# Tuning a minibinder against a four-helix bundle protein

The starting design is a 63-residue minibinder that lays two helices against a helical face of its target, a four-helix bundle protein from Gemmatimonadota.

Target sequence: MSAFERLDAWKVCHELVLALHRFIKSLPDSQQDDALICDVMRAAILATAKIARGSGTHHRRMFQRCVDLAAGQLGELGYHLMMAREFGVLPPEKWKEFDALRGRAVFYTFKLYISLGVSPDAGTSPDTEGEGVRDP

Starting design: SDEDEEYLNELQEFLKDAQSYIDEYGSSDDDDDEDYLRTMRAFMAQLEEIAERLEEELEEEEQ

Backbone model:
């Protein structure tokens, strides 16, 4: 079992990807390649992948940054879902379903984000100089 | 539904705890803390919107 498979944030994001995939596969073939649908699926997959990537790092700050990037992808997903609904590609009941799943994904991603910001010490961290963000 | 009520309660309790954490963290004037707090506040804004929508749906179910 990969480390990310134990993360609730990853599990919820993964469930969202699977639900979106099932819906997309239920559409007529001509609609499956719609640009709005592709944008929806890409954003959901990238959010999930960012959490998985972060769990593979040895640096707490880099993990937390990956989780922040996942939150950004979940925000973009919200926009894409709205546009898909407004352009008539996504039925209103499906928009509600996927936006609720996105909300759960945001919730668990934020819980993970906060947990990575807590110092390993029980109290206030005494050392902040060496904690700069590092992007691999 | 009972699942939605449980979720809303968990979400609201989490938002309260997160706000307390931000208040404690926000006493620092470090630049790194400002970026972190901005990110946390952006998360909270999304969750507050989600919680508000869920509250409205639960009120409609009671009608």
């Amino acid at each position: 079992m990969s480390a990310f498979e134990r993360l609730d944030a990853w599990k919820v994001c993964h469930e969202l990807v699977l639900a979106l995939h099932r819906f997309i596969k239920s559409l007529p073939d001509s609609q499956q390649d719609d640009a709005l649908i592709c944008d929806v699926m890409r954003a959901a997959i990238l959010a999930t992948a960012k959490i998985a990537r972060g769990s593979g790092t040895h640096h707490r700050r880099m993990f937390q940054r990956c989780v922040d990037l996942a939150a950004g992808q979940l925000g973009e997903l919200g926009y894409h879902l709205m546009m898909a609904r407004e352009f008539g590609v996504l039925p209103p009941e499906k928009w509600k379903e996927f936006d609720a799943l996105r909300g759960r994904a945001v919730f668990y991603t934020f819980k993970l984000y906060i947990s990575l910001g807590v110092s390993p010490d029980a109290g206030t961290s005494p050392d902040t100089e060496g904690e700069g963000v590092r992007d691999p | 539904s009972d699942e939605d009520e449980e979720y809303l309660n968990e979400l609201q309790e989490f938002l309260k705890d997160a706000q307390s954490y931000i208040d404690e963290y926000g006493s620092s004037d470090d630049d790194d803390d400002e970026d972190y707090l901005r990110t946390m506040r952006a998360f909270m804004a999304q969750l507050e919107e989600i919680a508000e929508r869920l509250e409205e749906e639960l009120e409609e179910e009671e009608q």

On the binder's first helix, Tyr7, Glu10, Leu11 and Phe14 gather around target Phe107. On its second, Met40, Phe43, Met44 and Leu47 meet target Phe110, while Tyr36 and Thr39 lie against target Tyr113. Binder Gln46 hydrogen-bonds to target Arg102, and binder Arg53 pairs with target Asp99.

Every structure and binding outcome here is computed rather than measured. Each mutant is compared with its parent, the best design so far.

## 1. Phe43→Met

If Phe43→Met is the only difference from the parent, does binding remain the same?

Result: Yes, it is predicted to stay about the same, and the parent stands. Methionine keeps the ring's contacts with target Ala71, Phe110 and Tyr113 but loses Thr109, while binder Tyr21 gains a hydrogen bond to the backbone of target Val118. A flexible nonpolar chain seems an adequate substitute.

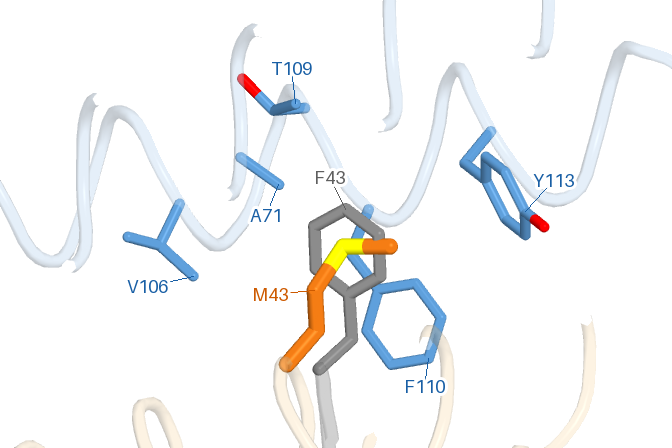
Phe43→Met, with the old side chain gray, the new one orange, and target residues including Ala71, Phe110 and Tyr113 blue. These views use one predicted model apiece and draw its polar contacts as dashes; the text goes by what most predictions agree on, which may be fewer bonds.

## 2. Tyr36→Arg

Does Tyr36→Arg bring about stronger binding than the parent's?

Result: Yes, stronger binding is predicted, and the change is kept. Arginine still rests on target Tyr113, turns a simple contact with target Gln64 into a hydrogen bond, and reaches target Arg61, as binder Asp32 now does. These gains may outweigh both the closeness of two positive charges and the lost contact between binder Met40 and target Ile114.

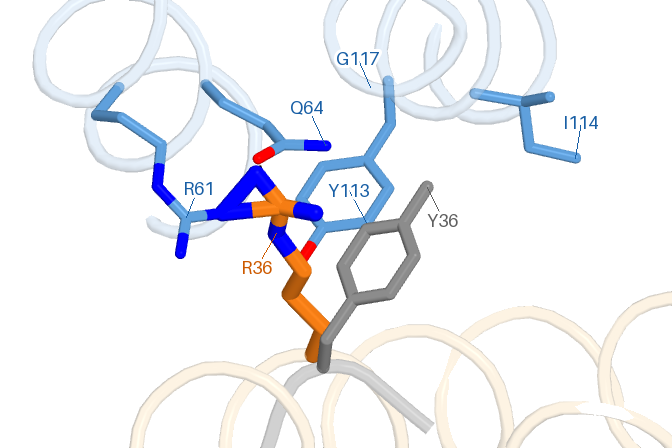
Tyr36→Arg beside target Arg61, Gln64 and Tyr113.

## 3. Phe43→Met

With Arg36 in the binder, could Phe43→Met weaken the interaction?

Result: Unlikely; predicted binding stays similar, and the parent is retained. Methionine holds on to target Ala71, Phe110 and Tyr113 and gives up Val106 and Thr109, apparently at little net cost.

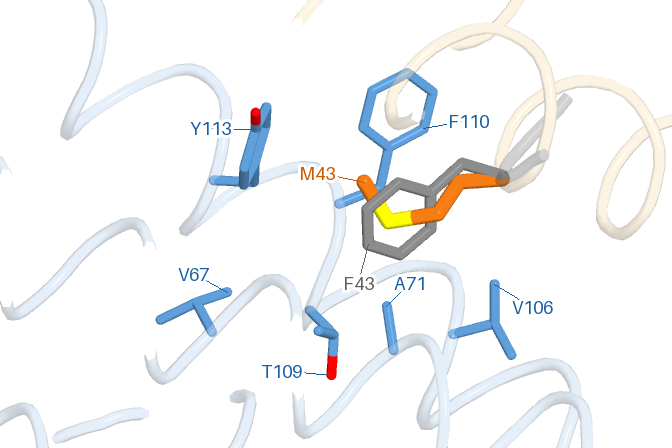
Phe43→Met among target Ala71, Val106, Thr109, Phe110 and Tyr113.

## 4. Tyr7→Phe + Glu10→Ile

Does the Tyr7→Phe + Glu10→Ile mutant bind less or more avidly than the parent?

Result: More avidly, by prediction, and both changes carry forward. Lacking a hydroxyl, binder Phe7 loses the hydrogen bonds to the backbone of target Gly103 and Arg104, yet stays against Arg104 and Phe107. Binder Ile10 touches target Phe107 as the glutamate does. Binder Asp4 gains a salt bridge to target Arg104, and binder Ile50 meets target Val106. Less polar surroundings may suit the target's ring, but this mutant cannot separate the two changes.

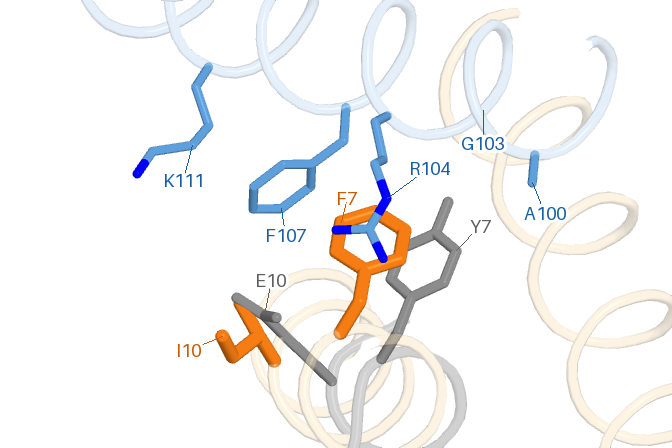
Tyr7→Phe + Glu10→Ile near target Gly103, Arg104 and Phe107.

## 5. Arg38→Val

How does Arg38→Val rate as a modification to binding?

Result: Neutral, most likely, according to the prediction, so arginine stays. Neither side chain makes a lasting target contact from this second-helix position, which fits the lack of effect.

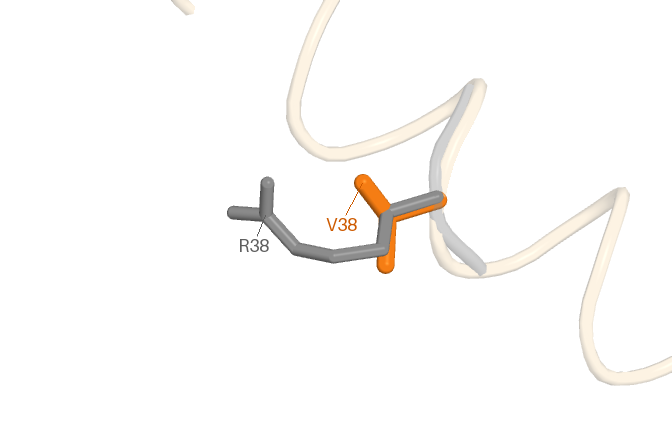
Arg38→Val, with no target residue near enough to be drawn.

## 6. Gln46→Trp

If Gln46→Trp is the sole difference from the parent, does binding remain the same?

Result: No, it is predicted to fall sharply, and the change is dropped. In the parent, glutamine hydrogen-bonds to target Arg102 and lies against Val106. The mutant cannot be placed reliably on the target, so its contacts are unknown. Plausibly, the bulky indole neither fits the space nor replaces the amide's hydrogen bonding.

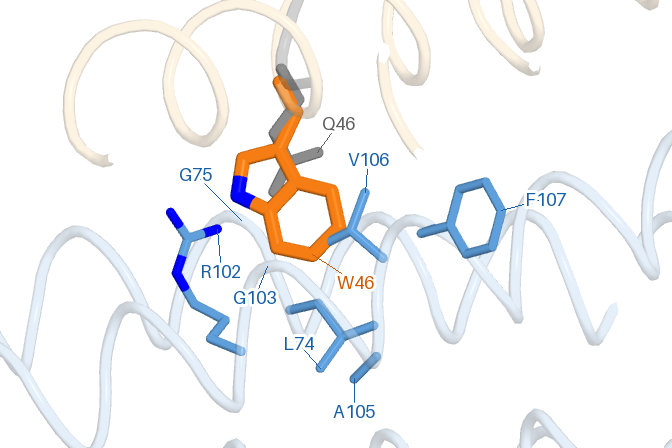
Gln46→Trp laid onto the parent's pose, near target Gly75, Arg102 and Val106.

## 7. Leu11→Gln + Thr39→Ala

Does Leu11→Gln + Thr39→Ala produce stronger binding than the parent's?

Result: No, predicted binding weakens greatly, and the pair is discarded. Binder Leu11 grazes target Phe107, whereas glutamine only brushes target Gly103. Binder Ala39 keeps target Tyr113 but loses Asp68. Binder Ile10 also parts from target Phe107, and binder Phe14 from target Ile114. A polar residue may unsettle the first helix's nonpolar face, though this mutant alone cannot assign blame.

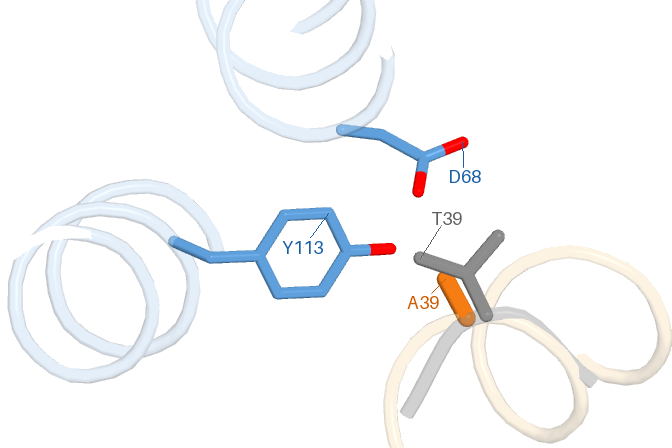
Thr39→Ala beside target Asp68 and Tyr113.

## 8. Phe43→Tyr

Could Phe43→Tyr weaken the interaction with the target?

Result: Yes, weaker binding is predicted, so the parent stands. Tyrosine adds a hydrogen bond to target Asp68 but loses Val106 and Thr109, and the binder shifts. Binder Phe14, Met40 and Met44 all leave target Phe110, the methionines meeting target Ile114 instead. Accommodating the hydroxyl seems to cost more in packing than it returns.

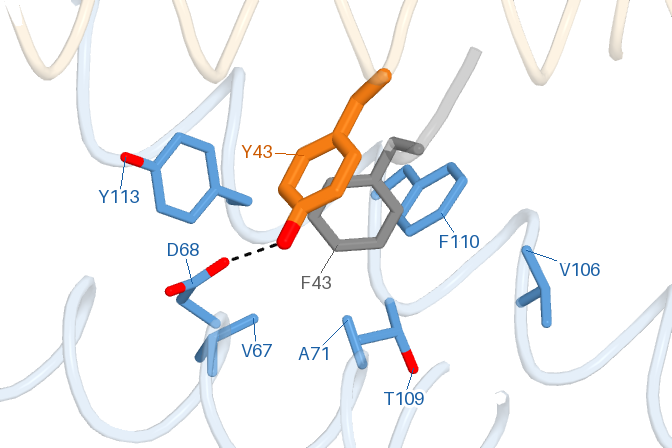
Phe43→Tyr among target Asp68, Ala71, Phe110 and Tyr113.

## 9. Leu47→Val

Does the Leu47→Val mutant hold the target less or more avidly than the parent?

Result: Less avidly, as modelled, and leucine stays. Valine still touches target Phe107 and Phe110 but falls short of Val106. Binder Asp4 loses its salt bridge to target Arg104, and binder Gln46 its hydrogen bond to target Arg102. New contacts from binder Tyr21 and Met40 apparently fail to compensate. Leucine's longer reach and greater liking for helices may both matter.

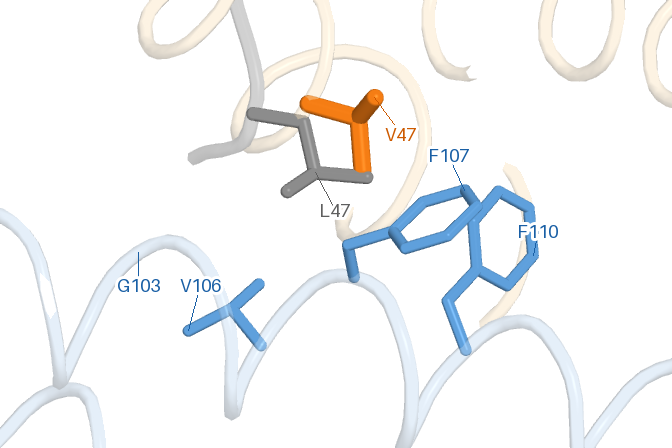
Leu47→Val beside target Val106, Phe107 and Phe110.

## 10. Phe14→Leu + Asp29→Gly

How does Phe14→Leu + Asp29→Gly rate for binding?

Result: It is predicted to be beneficial, and both changes are kept. Binder Leu14 retains target Phe107, Phe110 and Lys111 while releasing Ile114. Binder position 29, in the loop, has no stable target contact before or after. Binder Gln46 gains a hydrogen bond to the backbone of target Ala71. A smaller side chain or a more flexible loop could help the helices settle, but neither is tested alone.

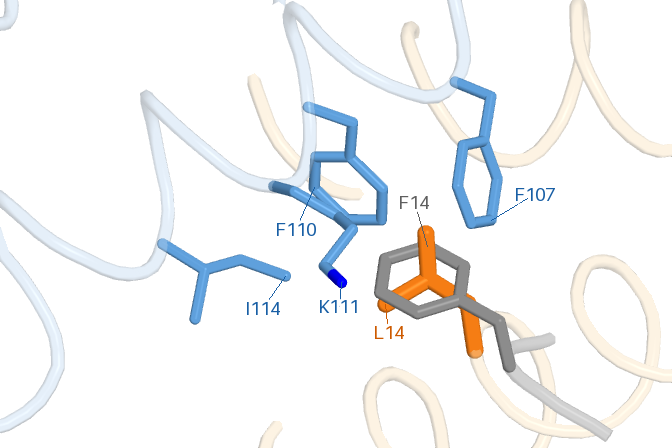
Phe14→Leu near target Phe107, Phe110, Lys111 and Ile114.

## 11. Phe43→Tyr

If only Phe43→Tyr distinguishes a mutant from this new parent, does binding remain the same?

Result: No, a large decrease is predicted, and the change is rejected. Tyrosine keeps target Ala71, Phe110 and Tyr113 but loses Thr109, and binder Gln46 loses its bond to target Ala71. The hydroxyl finds no target partner this time, which is probably costly in a largely nonpolar site.

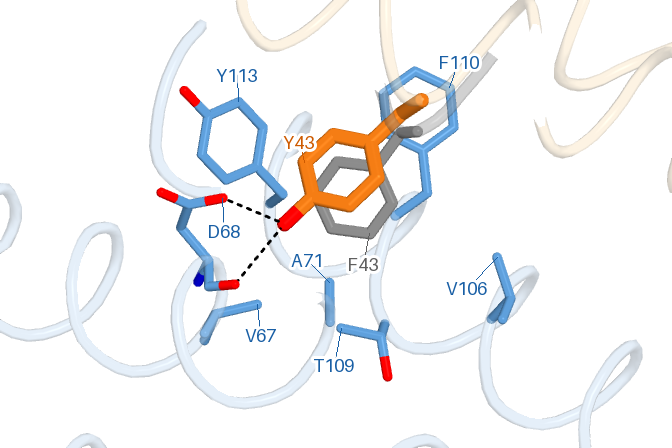
Phe43→Tyr among target Ala71, Thr109, Phe110 and Tyr113.

## 12. Met44→Leu

Does Met44→Leu lead to stronger binding than the parent's?

Result: No, computed binding weakens, so methionine stays. Both side chains touch target Phe110. Binder Tyr21 gains contact with target Ile114, but binder Gln46 again loses its bond to target Ala71. Branched leucine may seat the second helix less comfortably than pliable methionine.

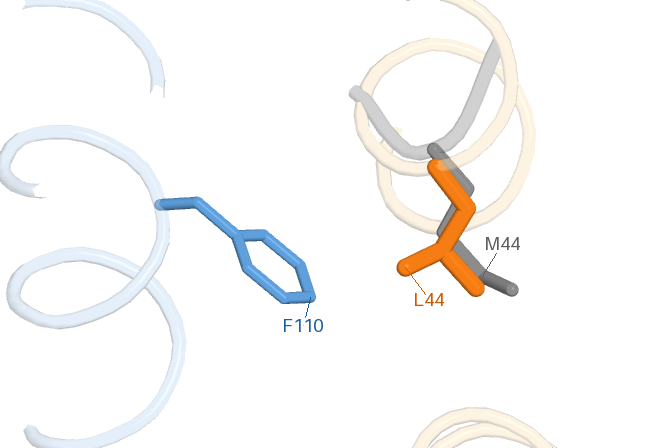
Met44→Leu beside target Phe110.

## 13. Thr39→Ala

Could Thr39→Ala by itself weaken the interaction?

Result: Unlikely; it is expected to strengthen it, and this mutant becomes the parent. Alanine keeps target Tyr113 and withdraws from target Asp68, which now forms a salt bridge with binder Arg38, although the like-charged binder Asp35 also comes close. A small, helix-favoring residue may make room for that pairing. This points toward Leu11→Gln as the trouble in mutant 7, though the parents differ.

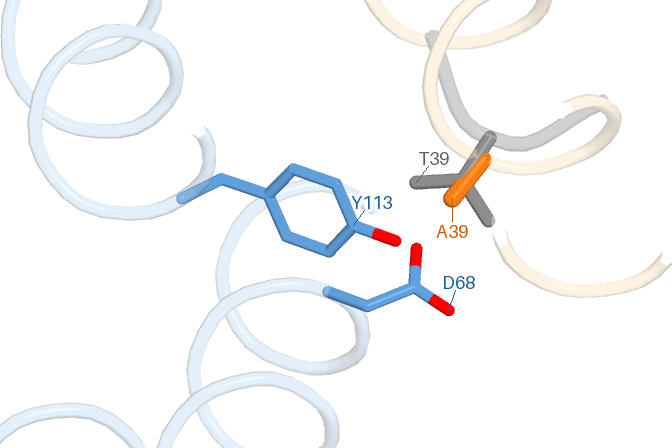
Thr39→Ala next to target Asp68 and Tyr113.

## 14. Phe43→Met

With Ala39 in the binder, does the Phe43→Met mutant bind less or more avidly than the parent?

Result: More avidly, in the prediction, and methionine is adopted. It again keeps target Ala71, Phe110 and Tyr113 without Thr109, but now binder Ala39 reaches target Asp68. The same change is neutral in earlier parents, so its value appears to depend on context, perhaps because the nearby alanine permits a closer approach.

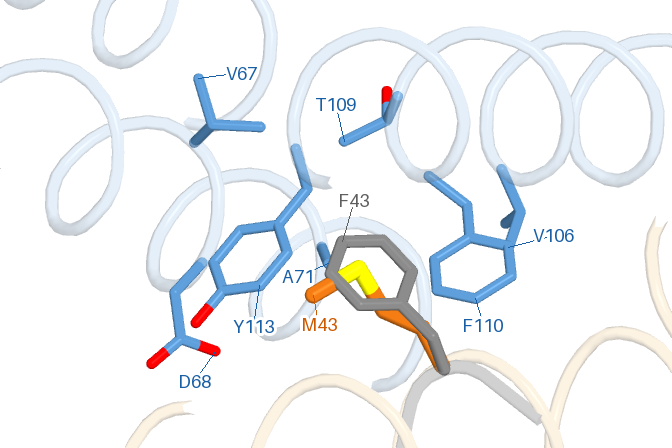
Phe43→Met near target Asp68, Ala71, Phe110 and Tyr113.

## 15. Ala39→Ile

How does Ala39→Ile rate as a modification to binding?

Result: Very harmful, by prediction, so alanine stays. Isoleucine likewise touches target Asp68 and Tyr113, but the salt bridges from binder Asp32 to target Arg65 and from binder Asp35 to target Arg61 disappear. Its branched bulk may prop this end of the helix away, consistent with alanine also outperforming threonine.

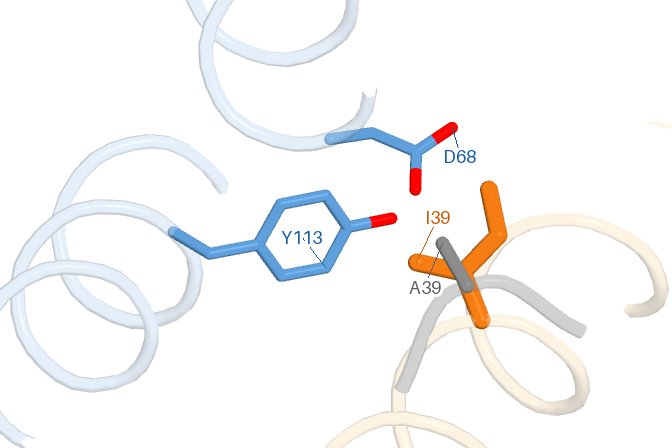
Ala39→Ile beside target Asp68 and Tyr113.

## 16. Glu62→Asp

If Glu62→Asp is the only change, does binding remain the same?

Result: Yes, predicted binding is about equal, and the parent stands. The change preserves the charge near the binder's C-terminus, where neither residue engages the target consistently.

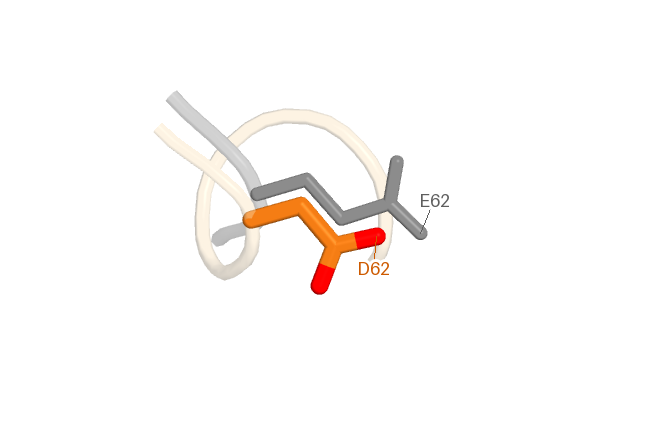
Glu62→Asp, with no target residue close enough to show.

## 17. Phe7→Met

Does Phe7→Met bring about stronger binding than the parent's?

Result: No, modelled binding is far weaker, and phenylalanine stays. Methionine keeps target Arg104 and picks up Gly103 but abandons Phe107. The distant salt bridges from binder Asp32 to target Arg65 and binder Asp35 to target Arg61 also vanish. Ring-to-ring contact, which tyrosine supplies too, may help anchor the whole binder.

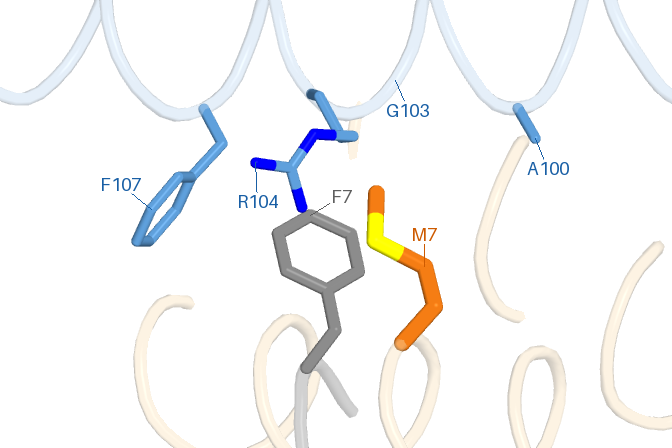
Phe7→Met near target Gly103, Arg104 and Phe107.

## 18. Ile10→Glu + Met40→Ile

Could Ile10→Glu + Met40→Ile weaken the interaction?

Result: Unlikely; it is expected to stay similar, and neither change is kept. Binder Glu10 still touches target Phe107. Binder Ile40 keeps target Phe110 and Tyr113 and adds Ile114, which binder Tyr21 also reaches. Both positions may be tolerant, although opposing effects could be cancelling.

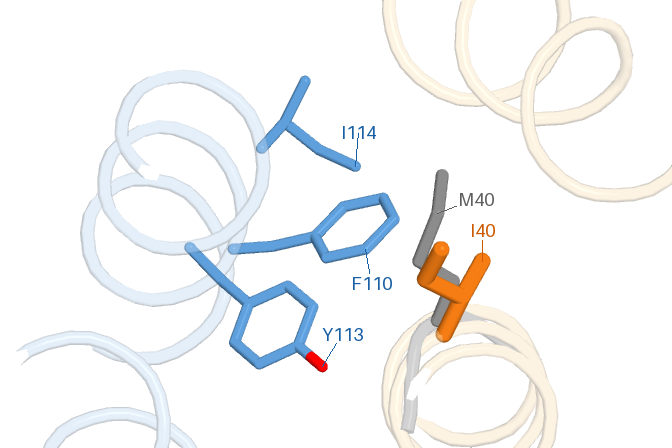
Met40→Ile beside target Phe110, Tyr113 and Ile114.

## 19. Gln46→Asn

Does the Gln46→Asn mutant bind less or more avidly than the parent?

Result: Far less avidly, as computed, so glutamine stays. Asparagine still touches target Val106 but loses the hydrogen bonds to target Arg102 and to the backbone of target Ala71 and Gly75. Salt bridges from binder Asp32 and Asp35 are lost as well. One methylene shorter, the side chain apparently cannot deliver its amide to those partners.

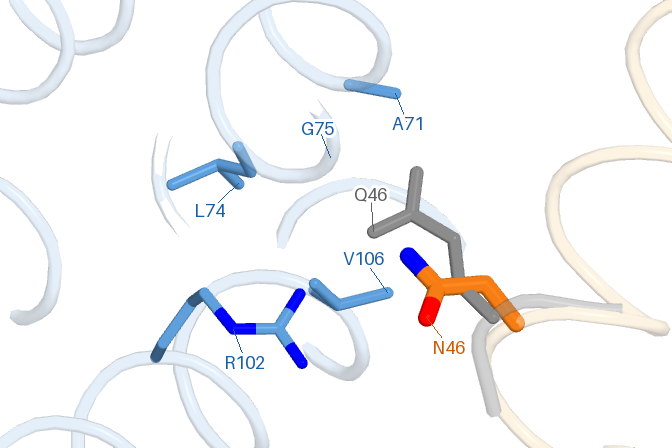
Gln46→Asn among target Ala71, Gly75, Arg102 and Val106.

## What the target wants

The best design overall is mutant 14: SDEDEEFLNILQELLKDAQSYIDEYGSSGDDDDEDRLRAMRAMMAQLEEIAERLEEELEEEEQ

It carries Tyr7→Phe + Glu10→Ile + Phe14→Leu + Asp29→Gly + Tyr36→Arg + Thr39→Ala + Phe43→Met. It is predicted to bind far better than the starting design, and its interface is modelled with confidence.

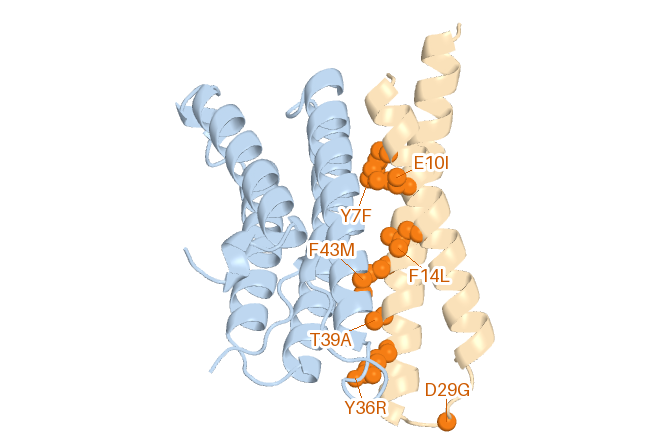
The final complex, with the target pale blue, the binder pale orange, and side chains that differ from the start as orange spheres.

The predictions favor a nonpolar binder face over target Val106, Phe107, Phe110 and Tyr113. That face does best with an aromatic ring at position 7, leucine at 47 and flexible methionines at 43 and 44, though Met43 pays off only after other changes. Leucines at 11 and 14 and a nonpolar residue at 40 complete it, on the weaker evidence of paired changes.

Around this core, the predictions favor glutamine at binder position 46, long enough to link target Arg102 with the target backbone, and arginine at 36, bonding to target Gln64. They also favor a small alanine at binder position 39, near the salt bridges to target Arg61, Arg65 and Asp68.

In the binder, they disfavor tyrosine at 43, branched bulk at 39, leucine at 44, valine at 47, losing the ring at 7, a shorter or much bulkier residue at 46, and probably a polar residue at 11.